Client: How does a nanobody grip a surface where aromatic side chains lie beside exposed backbone, demanding both close packing and hydrogen-bond partners? My target is a putative bacterial 4-hydroxy-4-methyl-2-oxoglutarate aldolase.

Target: MQEIIEGLKRFDTATVFNALVLKLGLPNEEYTDHTIRCLLPELGSAVGFAVTAQVTTNDADGSGLEWLDYYAYLESQPGPLLAVLQDVDSRPGRGASFGDGMARVHRRLGVAGVLVEGTVRDLAGIGQVGLPVWALGTVPGHGVFRVIGFGGPVRVGQLTIHPGDLLMADGDGCVRIPVEQAADVLRLAGEVRAKEQAIFDFYAAPDFSVARMRAQTR

Starting nanobody: QVQLVESGGSLVQPGGSLRLSCAASGRTRGTAGMGWFRQAPGKEREFVAAIIWFSGSTNYADSAKGRFTLSRDNTKNTVYLQMNSLKPDDTAVYYCAAQLFYTGSRSAEAFDYWGQGTQVTVSS

The predicted pose of the binder on its target:
Amino acid sequence: MQEIIEGLKRFDTATVFNALVLKLGLPNEEYTDHTIRCLLPELGSAVGFAVTAQVTTNDADGSGLEWLDYYAYLESQPGPLLAVLQDVDSRPGRGASFGDGMARVHRRLGVAGVLVEGTVRDLAGIGQVGLPVWALGTVPGHGVFRVIGFGGPVRVGQLTIHPGDLLMADGDGCVRIPVEQAADVLRLAGEVRAKEQAIFDFYAAPDFSVARMRAQTR
Amino acid sequence: QVQLVESGGSLVQPGGSLRLSCAASGRTRGTAGMGWFRQAPGKEREFVAAIIWFSGSTNYADSAKGRFTLSRDNTKNTVYLQMNSLKPDDTAVYYCAAQLFYTGSRSAEAFDYWGQGTQVTVSS
């Protein structure tokens, strides 16, 4: 599995999605929608297994859960990890669900990236930790910030993510790769890249013309 | 979806032992833990024991402590409830349950999937 994960990191999510289509066909919407943005694109891509939580950012009432229980959950999971947080506050997004303090702990626990259905803060500090983040956007504050549950299914954009799902995220967003298909998807991603390179070489040829494109496609 | 199938319920004498099994199938990686509840005639369903996957932590109702042991087969999606020193008060239908999220609650409402139940009878 780790060899497959390292292999996938050599591709982008668009190429991996094309490989998923070759393997599984259309329709396929196993990816985040436009509402989930890569906030630190300079940090590159992340590939890993989902660990999930639901949080509230400003609601006054809360569960008895400790943040240390959530961190113990992260520590117990085989890496690399992508942490997935869903803001289920009564008004989602009004408060930050992630910041640079959390980034420091997440990095120490083997988290390679964080996806947030909600907002984050302290982007400069998170960037200095080297932890890529995907979210709806940023806000500067929060109220009483709580974890209310972890280890269950969460929604990020149009994608419902279950604990242990294999995820790949980059500047375009996040795609889910079925674990049982990951080796084939990696192989097919290589084939997609090779075929596309041949096509791009054709476009770059000094004798390129629309007439030559037409002749090539029959 | 998670499907739970209990087995091992039986008639035993007071002081006897019994081992219940619960096999889980379906999206079992999407659960935070599993446990056992029981319901005696005319009573509400009550918590017996649960295990949290991620820490391996087990917790027990006071009525089960010292007599019951919850364990997990790490190679299978199966939990076991070893019940020793059984008493007539342990007579009940025992239900396997699974929770999607760990919330810290022992209430039945915190568990999302349930088995059909297995009858345990401890004859006077």

Consultant: All structures and outcomes here are computed predictions, with no binding measured. Numbering runs sequentially along each chain rather than following an antibody scheme. Initially, the binder's CDR3 forms backbone hydrogen bonds with target Phe150 and Gly152, its CDR2 rests against a helix, and its Arg27 hydrogen-bonds to target His162.

Client: What does R29K do in CDR1? The arginine only grazes target Pro163 and Gly164.

Consultant: The modelled interaction gets weaker, and no reliable pose emerges. Lysine keeps the charge, and such faint contacts don't explain the loss.

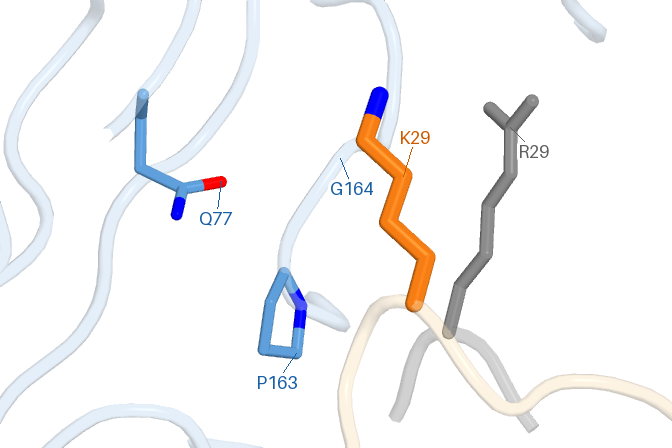
R29K near target Gln77, Pro163 and Gly164, with the old side chain gray, the new orange and target residues blue. Here and below, any dashes link polar atoms that lie close in one sampled model; a bond that most other predictions lack is treated as absent in the text.

Client: And F101S/T103V in CDR3? Phe101 packs against target Gln54, Gly149, Phe150 and Gly152 through Val154, while Thr103 brushes target Leu65 and Ile148.

Consultant: This variant has a weaker predicted interaction and an uncertain placement. Losing the broad ring is a plausible cause, though the edits aren't separated.

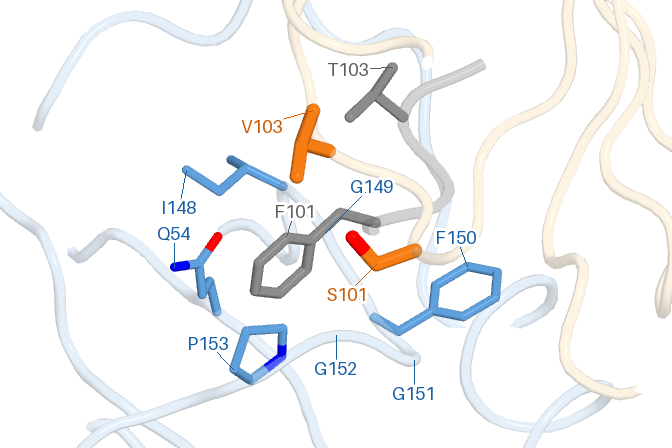
F101S/T103V beside target Gln54 and Ile148 through Pro153.

Client: What about G104M, where the CDR3 glycine just reaches target Leu65?

Consultant: It weakens the modelled interaction, leaving no dependable pose. The loop may need glycine's flexibility or small size.

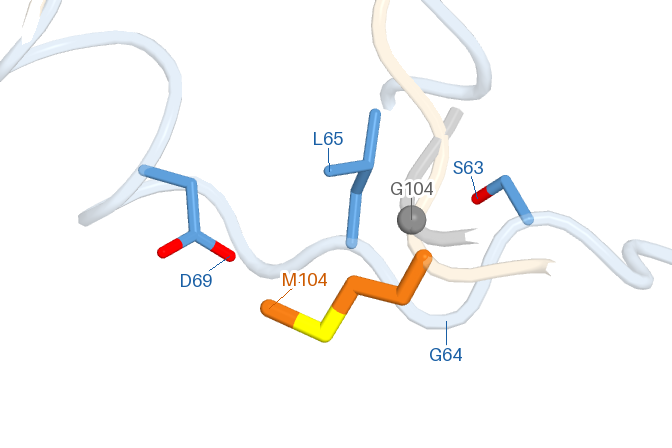
G104M near target Ser63, Gly64, Leu65 and Asp69.

Client: Binder Tyr102 lies against target Leu65 and Phe150, hydrogen-bonding to the latter backbone to backbone. How does Y102R fare?

Consultant: The computed interaction is weaker, without a trustworthy pose. Arginine's broad, charged tip may suit that hydrophobic pair poorly.

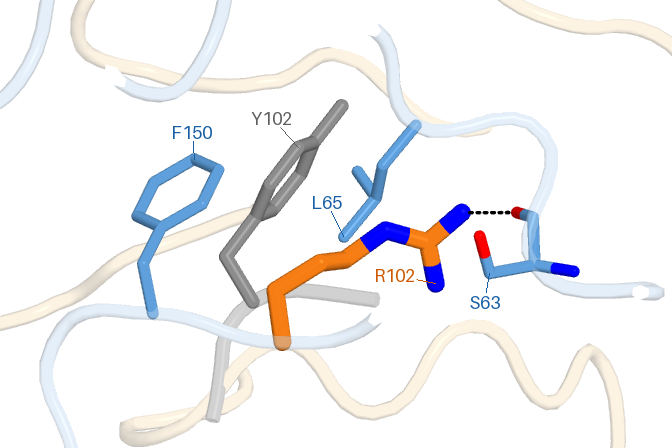
Y102R with target Ser63, Leu65 and Phe150.

Client: What of F54Q in CDR2? The phenylalanine contacts target Tyr73, Ser76 and Phe150, with a backbone hydrogen bond to Ser76.

Consultant: Again the modelled interaction weakens, and the binder finds no settled position. A flexible, polar amide probably covers those aromatics less well.

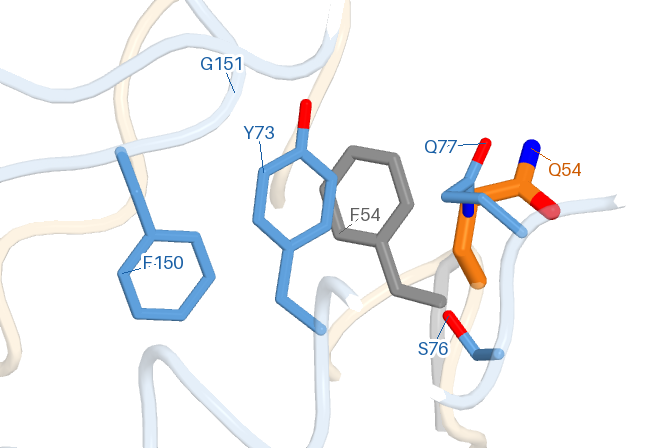
F54Q beside target Tyr73, Ser76, Gln77, Phe150 and Gly151.

Client: Suppose R29Y replaces the arginine skimming target Pro163 and Gly164?

Consultant: The predicted interaction gets weaker, with no credible pose. Neither lysine nor tyrosine substitutes for arginine, for reasons the contacts don't reveal.

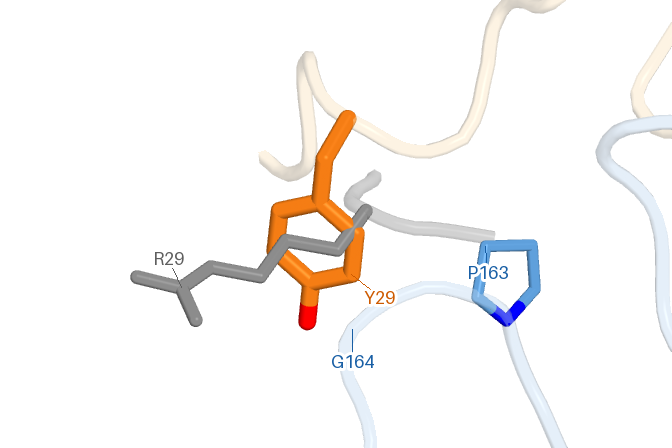
R29Y near target Pro163 and Gly164.

Client: And A32V in CDR1, where alanine lightly touches target Phe150 and Gly151?

Consultant: A weaker modelled interaction follows, its geometry unresolved. Valine's branching close to the backbone may fit badly. The starting design remains the running best.

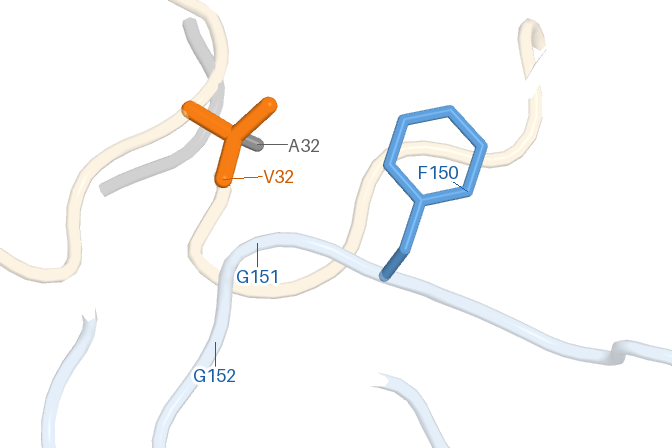
A32V, laid onto the earlier design's pose, with target Phe150, Gly151 and Gly152.

Client: What does A32N/Y102K do? Ala32 hardly meets target Phe150 and Gly151, while Tyr102 has its Leu65 and Phe150 contacts.

Consultant: The modelled interaction gets stronger, making this the running best. Asn32 packs against target Tyr73 and Phe150. Lys102 retains tyrosine's packing and backbone bond, perhaps using its slender hydrocarbon stem.

The pose also shifts. Binder Arg29 now meets target Pro78, Ile52 packs against target Asp69, and Ser55 hydrogen-bonds to that aspartate. Binder Arg27 loses its bond to target His162, and Leu100 loses its contacts with target Gly152 and Pro153. Neither edit can be credited alone.

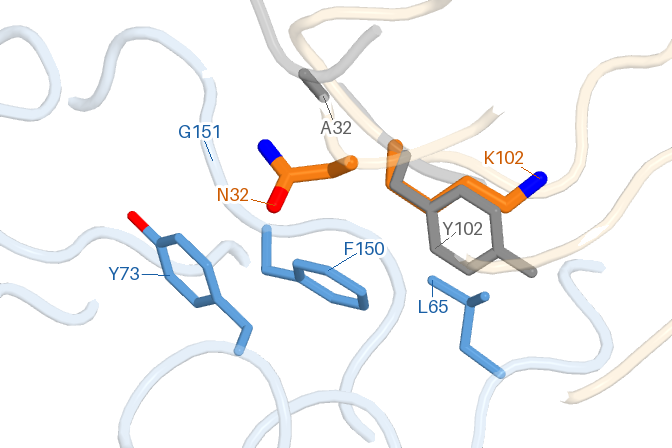
A32N/Y102K with target Leu65, Tyr73, Phe150 and Gly151.

Client: On that design, what about G104D? The glycine now skirts target Ser63 and Ile148.

Consultant: The predicted interaction becomes much weaker, and no convincing pose remains. As with methionine, the loop may not accommodate a side chain here.

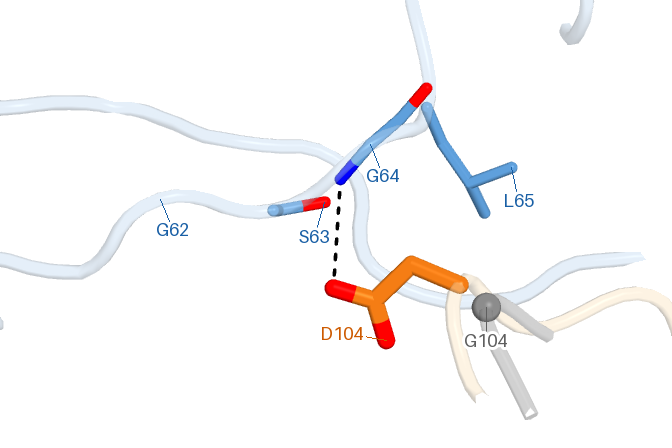
G104D near target Gly62 through Leu65.

Client: And N32V, replacing the asparagine against target Tyr73 and Phe150?

Consultant: It greatly weakens the modelled interaction, leaving the placement unclear. Valine fares poorly in both backgrounds, so asparagine's flat amide may fit these rings better than a branched hydrocarbon.

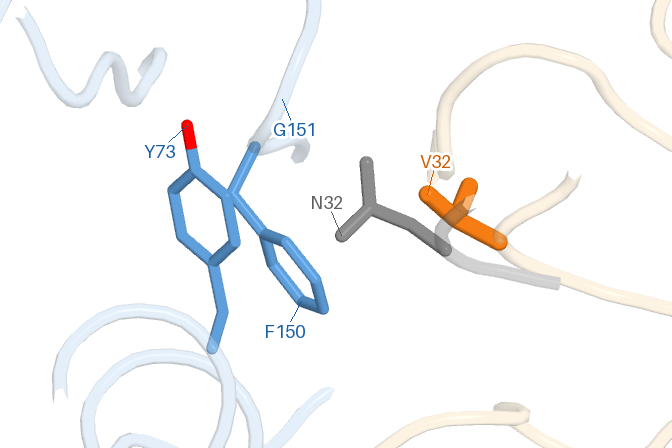
N32V beside target Tyr73, Phe150 and Gly151.

Client: How about R29T/N32S? Arg29 rests on target Pro78, and Asn32 on those two rings.

Consultant: The computed interaction is far weaker, with no reliable arrangement. Both shorter side chains may fall short of their partners, but their shares are unknown.

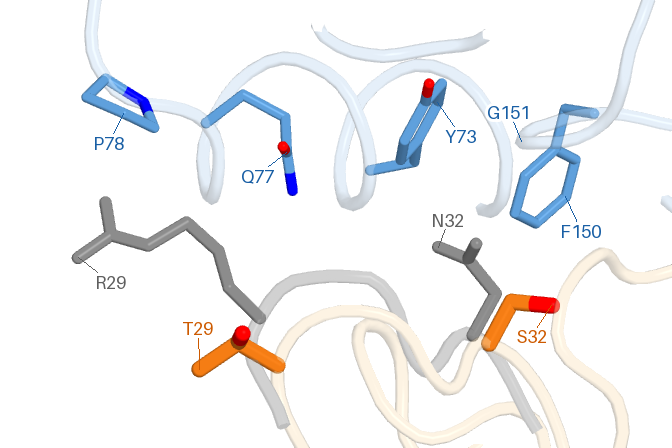
R29T/N32S with target Tyr73, Gln77, Pro78, Phe150 and Gly151.

Client: In CDR2, Ser57 hydrogen-bonds to target Asp69. What happens with S57R?

Consultant: The modelled interaction gets much stronger, and this becomes the running best. Arg57 packs against target Glu66 and Asp69, forms salt bridges with both, and hydrogen-bonds to the backbone of target Gly64. Its reach and positive, multi-donor tip probably let it engage a whole acidic patch where serine reaches one residue.

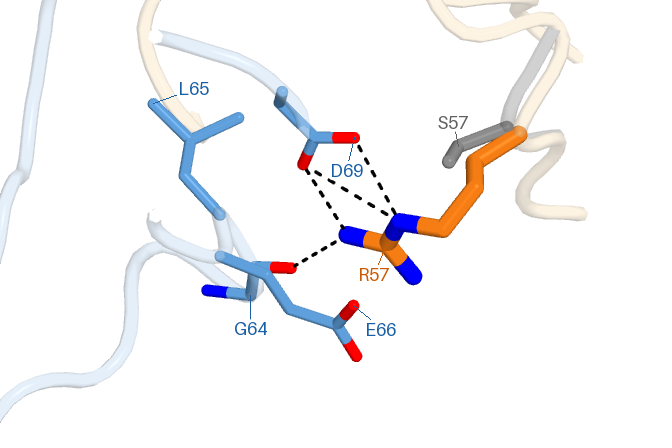
S57R with target Gly64, Leu65, Glu66 and Asp69.

Client: Binder Phe54 now sits on target Ala72, Tyr73 and Ser76. What does F54M give?

Consultant: A weaker predicted interaction. Methionine touches the same three residues, so the contacts alone don't explain it, though its flexibility may carry a cost.

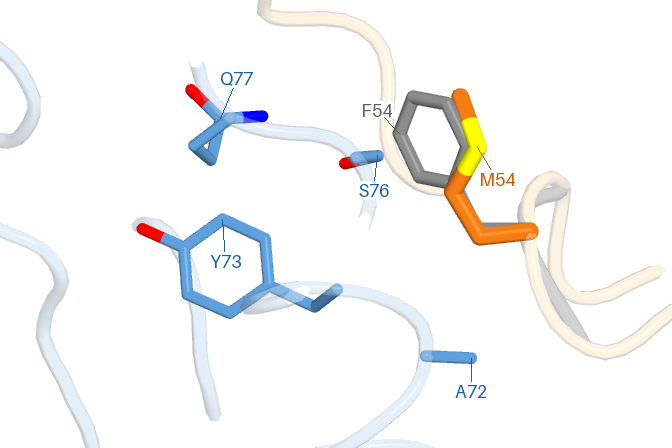
F54M against target Ala72, Tyr73, Ser76 and Gln77.

Client: And I52T/F101Y? Ile52 leans on target Asp69, and Phe101 on target Gln54, Gly149, Phe150 and Gly152.

Consultant: Together they weaken the modelled interaction. Thr52 still meets Asp69, while Tyr101 hydrogen-bonds to target Gln54 and keeps the other three contacts. Burying added polar groups may cost more than that bond returns, but either edit could be responsible.

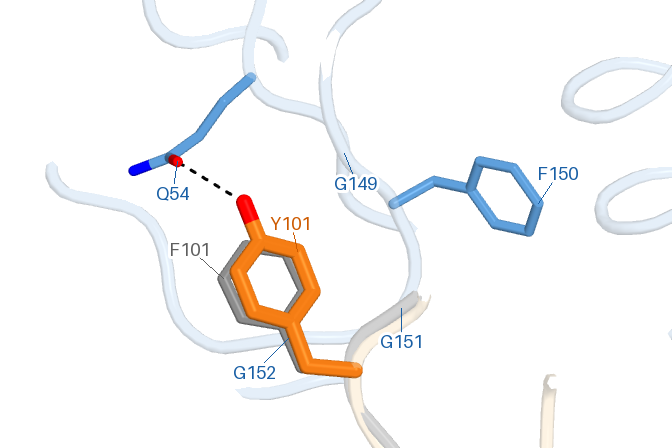
F101Y with target Gln54 and Gly149 through Gly152.

Client: What about F54P, replacing the ring on target Ala72, Tyr73 and Ser76?

Consultant: The predicted interaction gets stronger, giving a new running best. Pro54 keeps Ala72 and Tyr73 and trades Ser76 for target Phe150, which binder Ile52 now reaches too. Compact, rigid and nonpolar, proline may steady the loop and seat it closer, which flexible glutamine and methionine might not do.

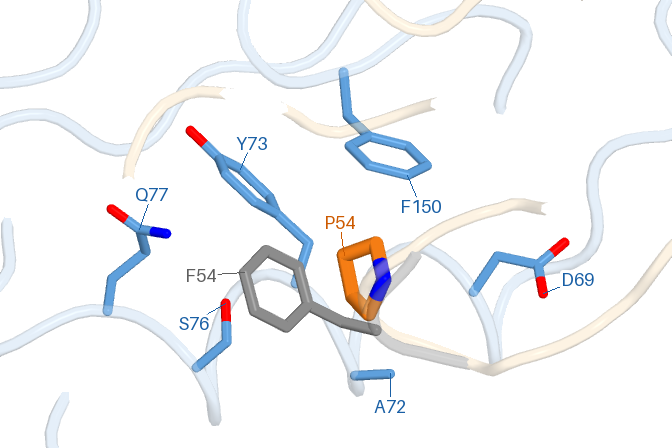
F54P with target Asp69, Ala72, Tyr73, Ser76, Gln77 and Phe150.

Client: And P54I/R57K? Pro54 contacts target Ala72, Tyr73 and Phe150, while Arg57 engages target Gly64, Glu66 and Asp69.

Consultant: The modelled interaction weakens sharply, and no pose is well supported. Isoleucine lacks proline's backbone constraint, and lysine cannot spread hydrogen bonds as widely as arginine. Either or both could matter.

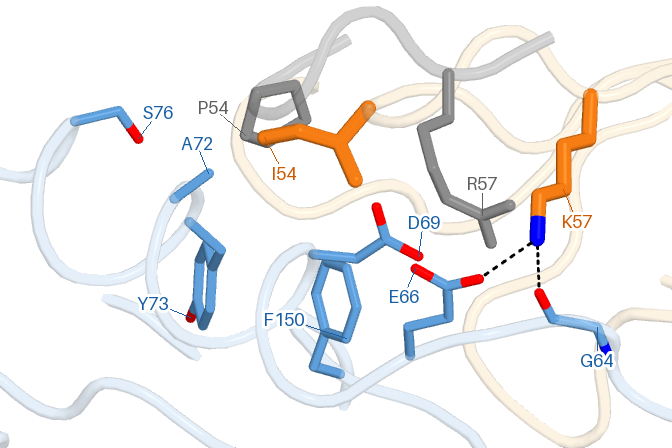
P54I/R57K with target Gly64, Glu66, Asp69, Ala72, Tyr73, Ser76 and Phe150.

Client: Which design is best overall?

Consultant: The one carrying A32N/F54P/S57R/Y102K. Its predicted interaction is far stronger than the start's, with a confidently modelled interface.

Final nanobody: QVQLVESGGSLVQPGGSLRLSCAASGRTRGTNGMGWFRQAPGKEREFVAAIIWPSGRTNYADSAKGRFTLSRDNTKNTVYLQMNSLKPDDTAVYYCAAQLFKTGSRSAEAFDYWGQGTQVTVSS

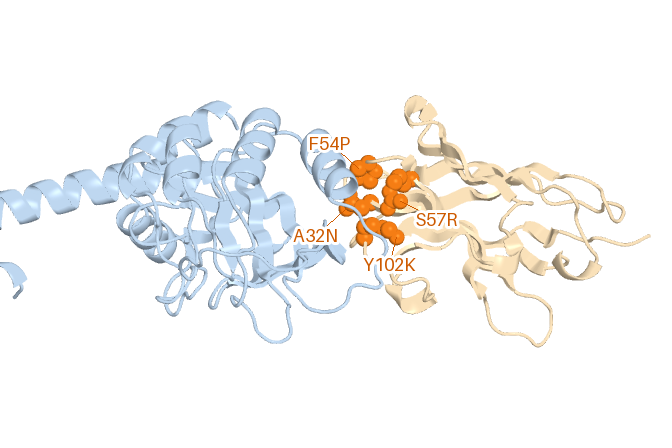
The whole final complex, with the target pale blue, the binder pale orange and side chains differing from the start as orange spheres.

Client: So what does this target want from a binder?

Consultant: The predictions favor surrounding target Phe150 with five binder residues: an asparagine amide at 32, nonpolar isoleucine at 52, rigid proline at 54, a phenylalanine ring at 101, and lysine at 102, whose backbone bonds to the strand. Lysine's support comes only in combination with Asn32. They also favor binder Arg57 bridging target Glu66 and Asp69, Ser55 hydrogen-bonding to Asp69, and Arg29 resting on target Pro78.

On the binder, they disfavor valine at 32, glutamine or methionine at 54, arginine at 102, and replacing Arg29 or Gly104. More tentatively, since the evidence comes from paired edits, they argue against making positions 52 and 101 more polar or exchanging Arg57 for lysine.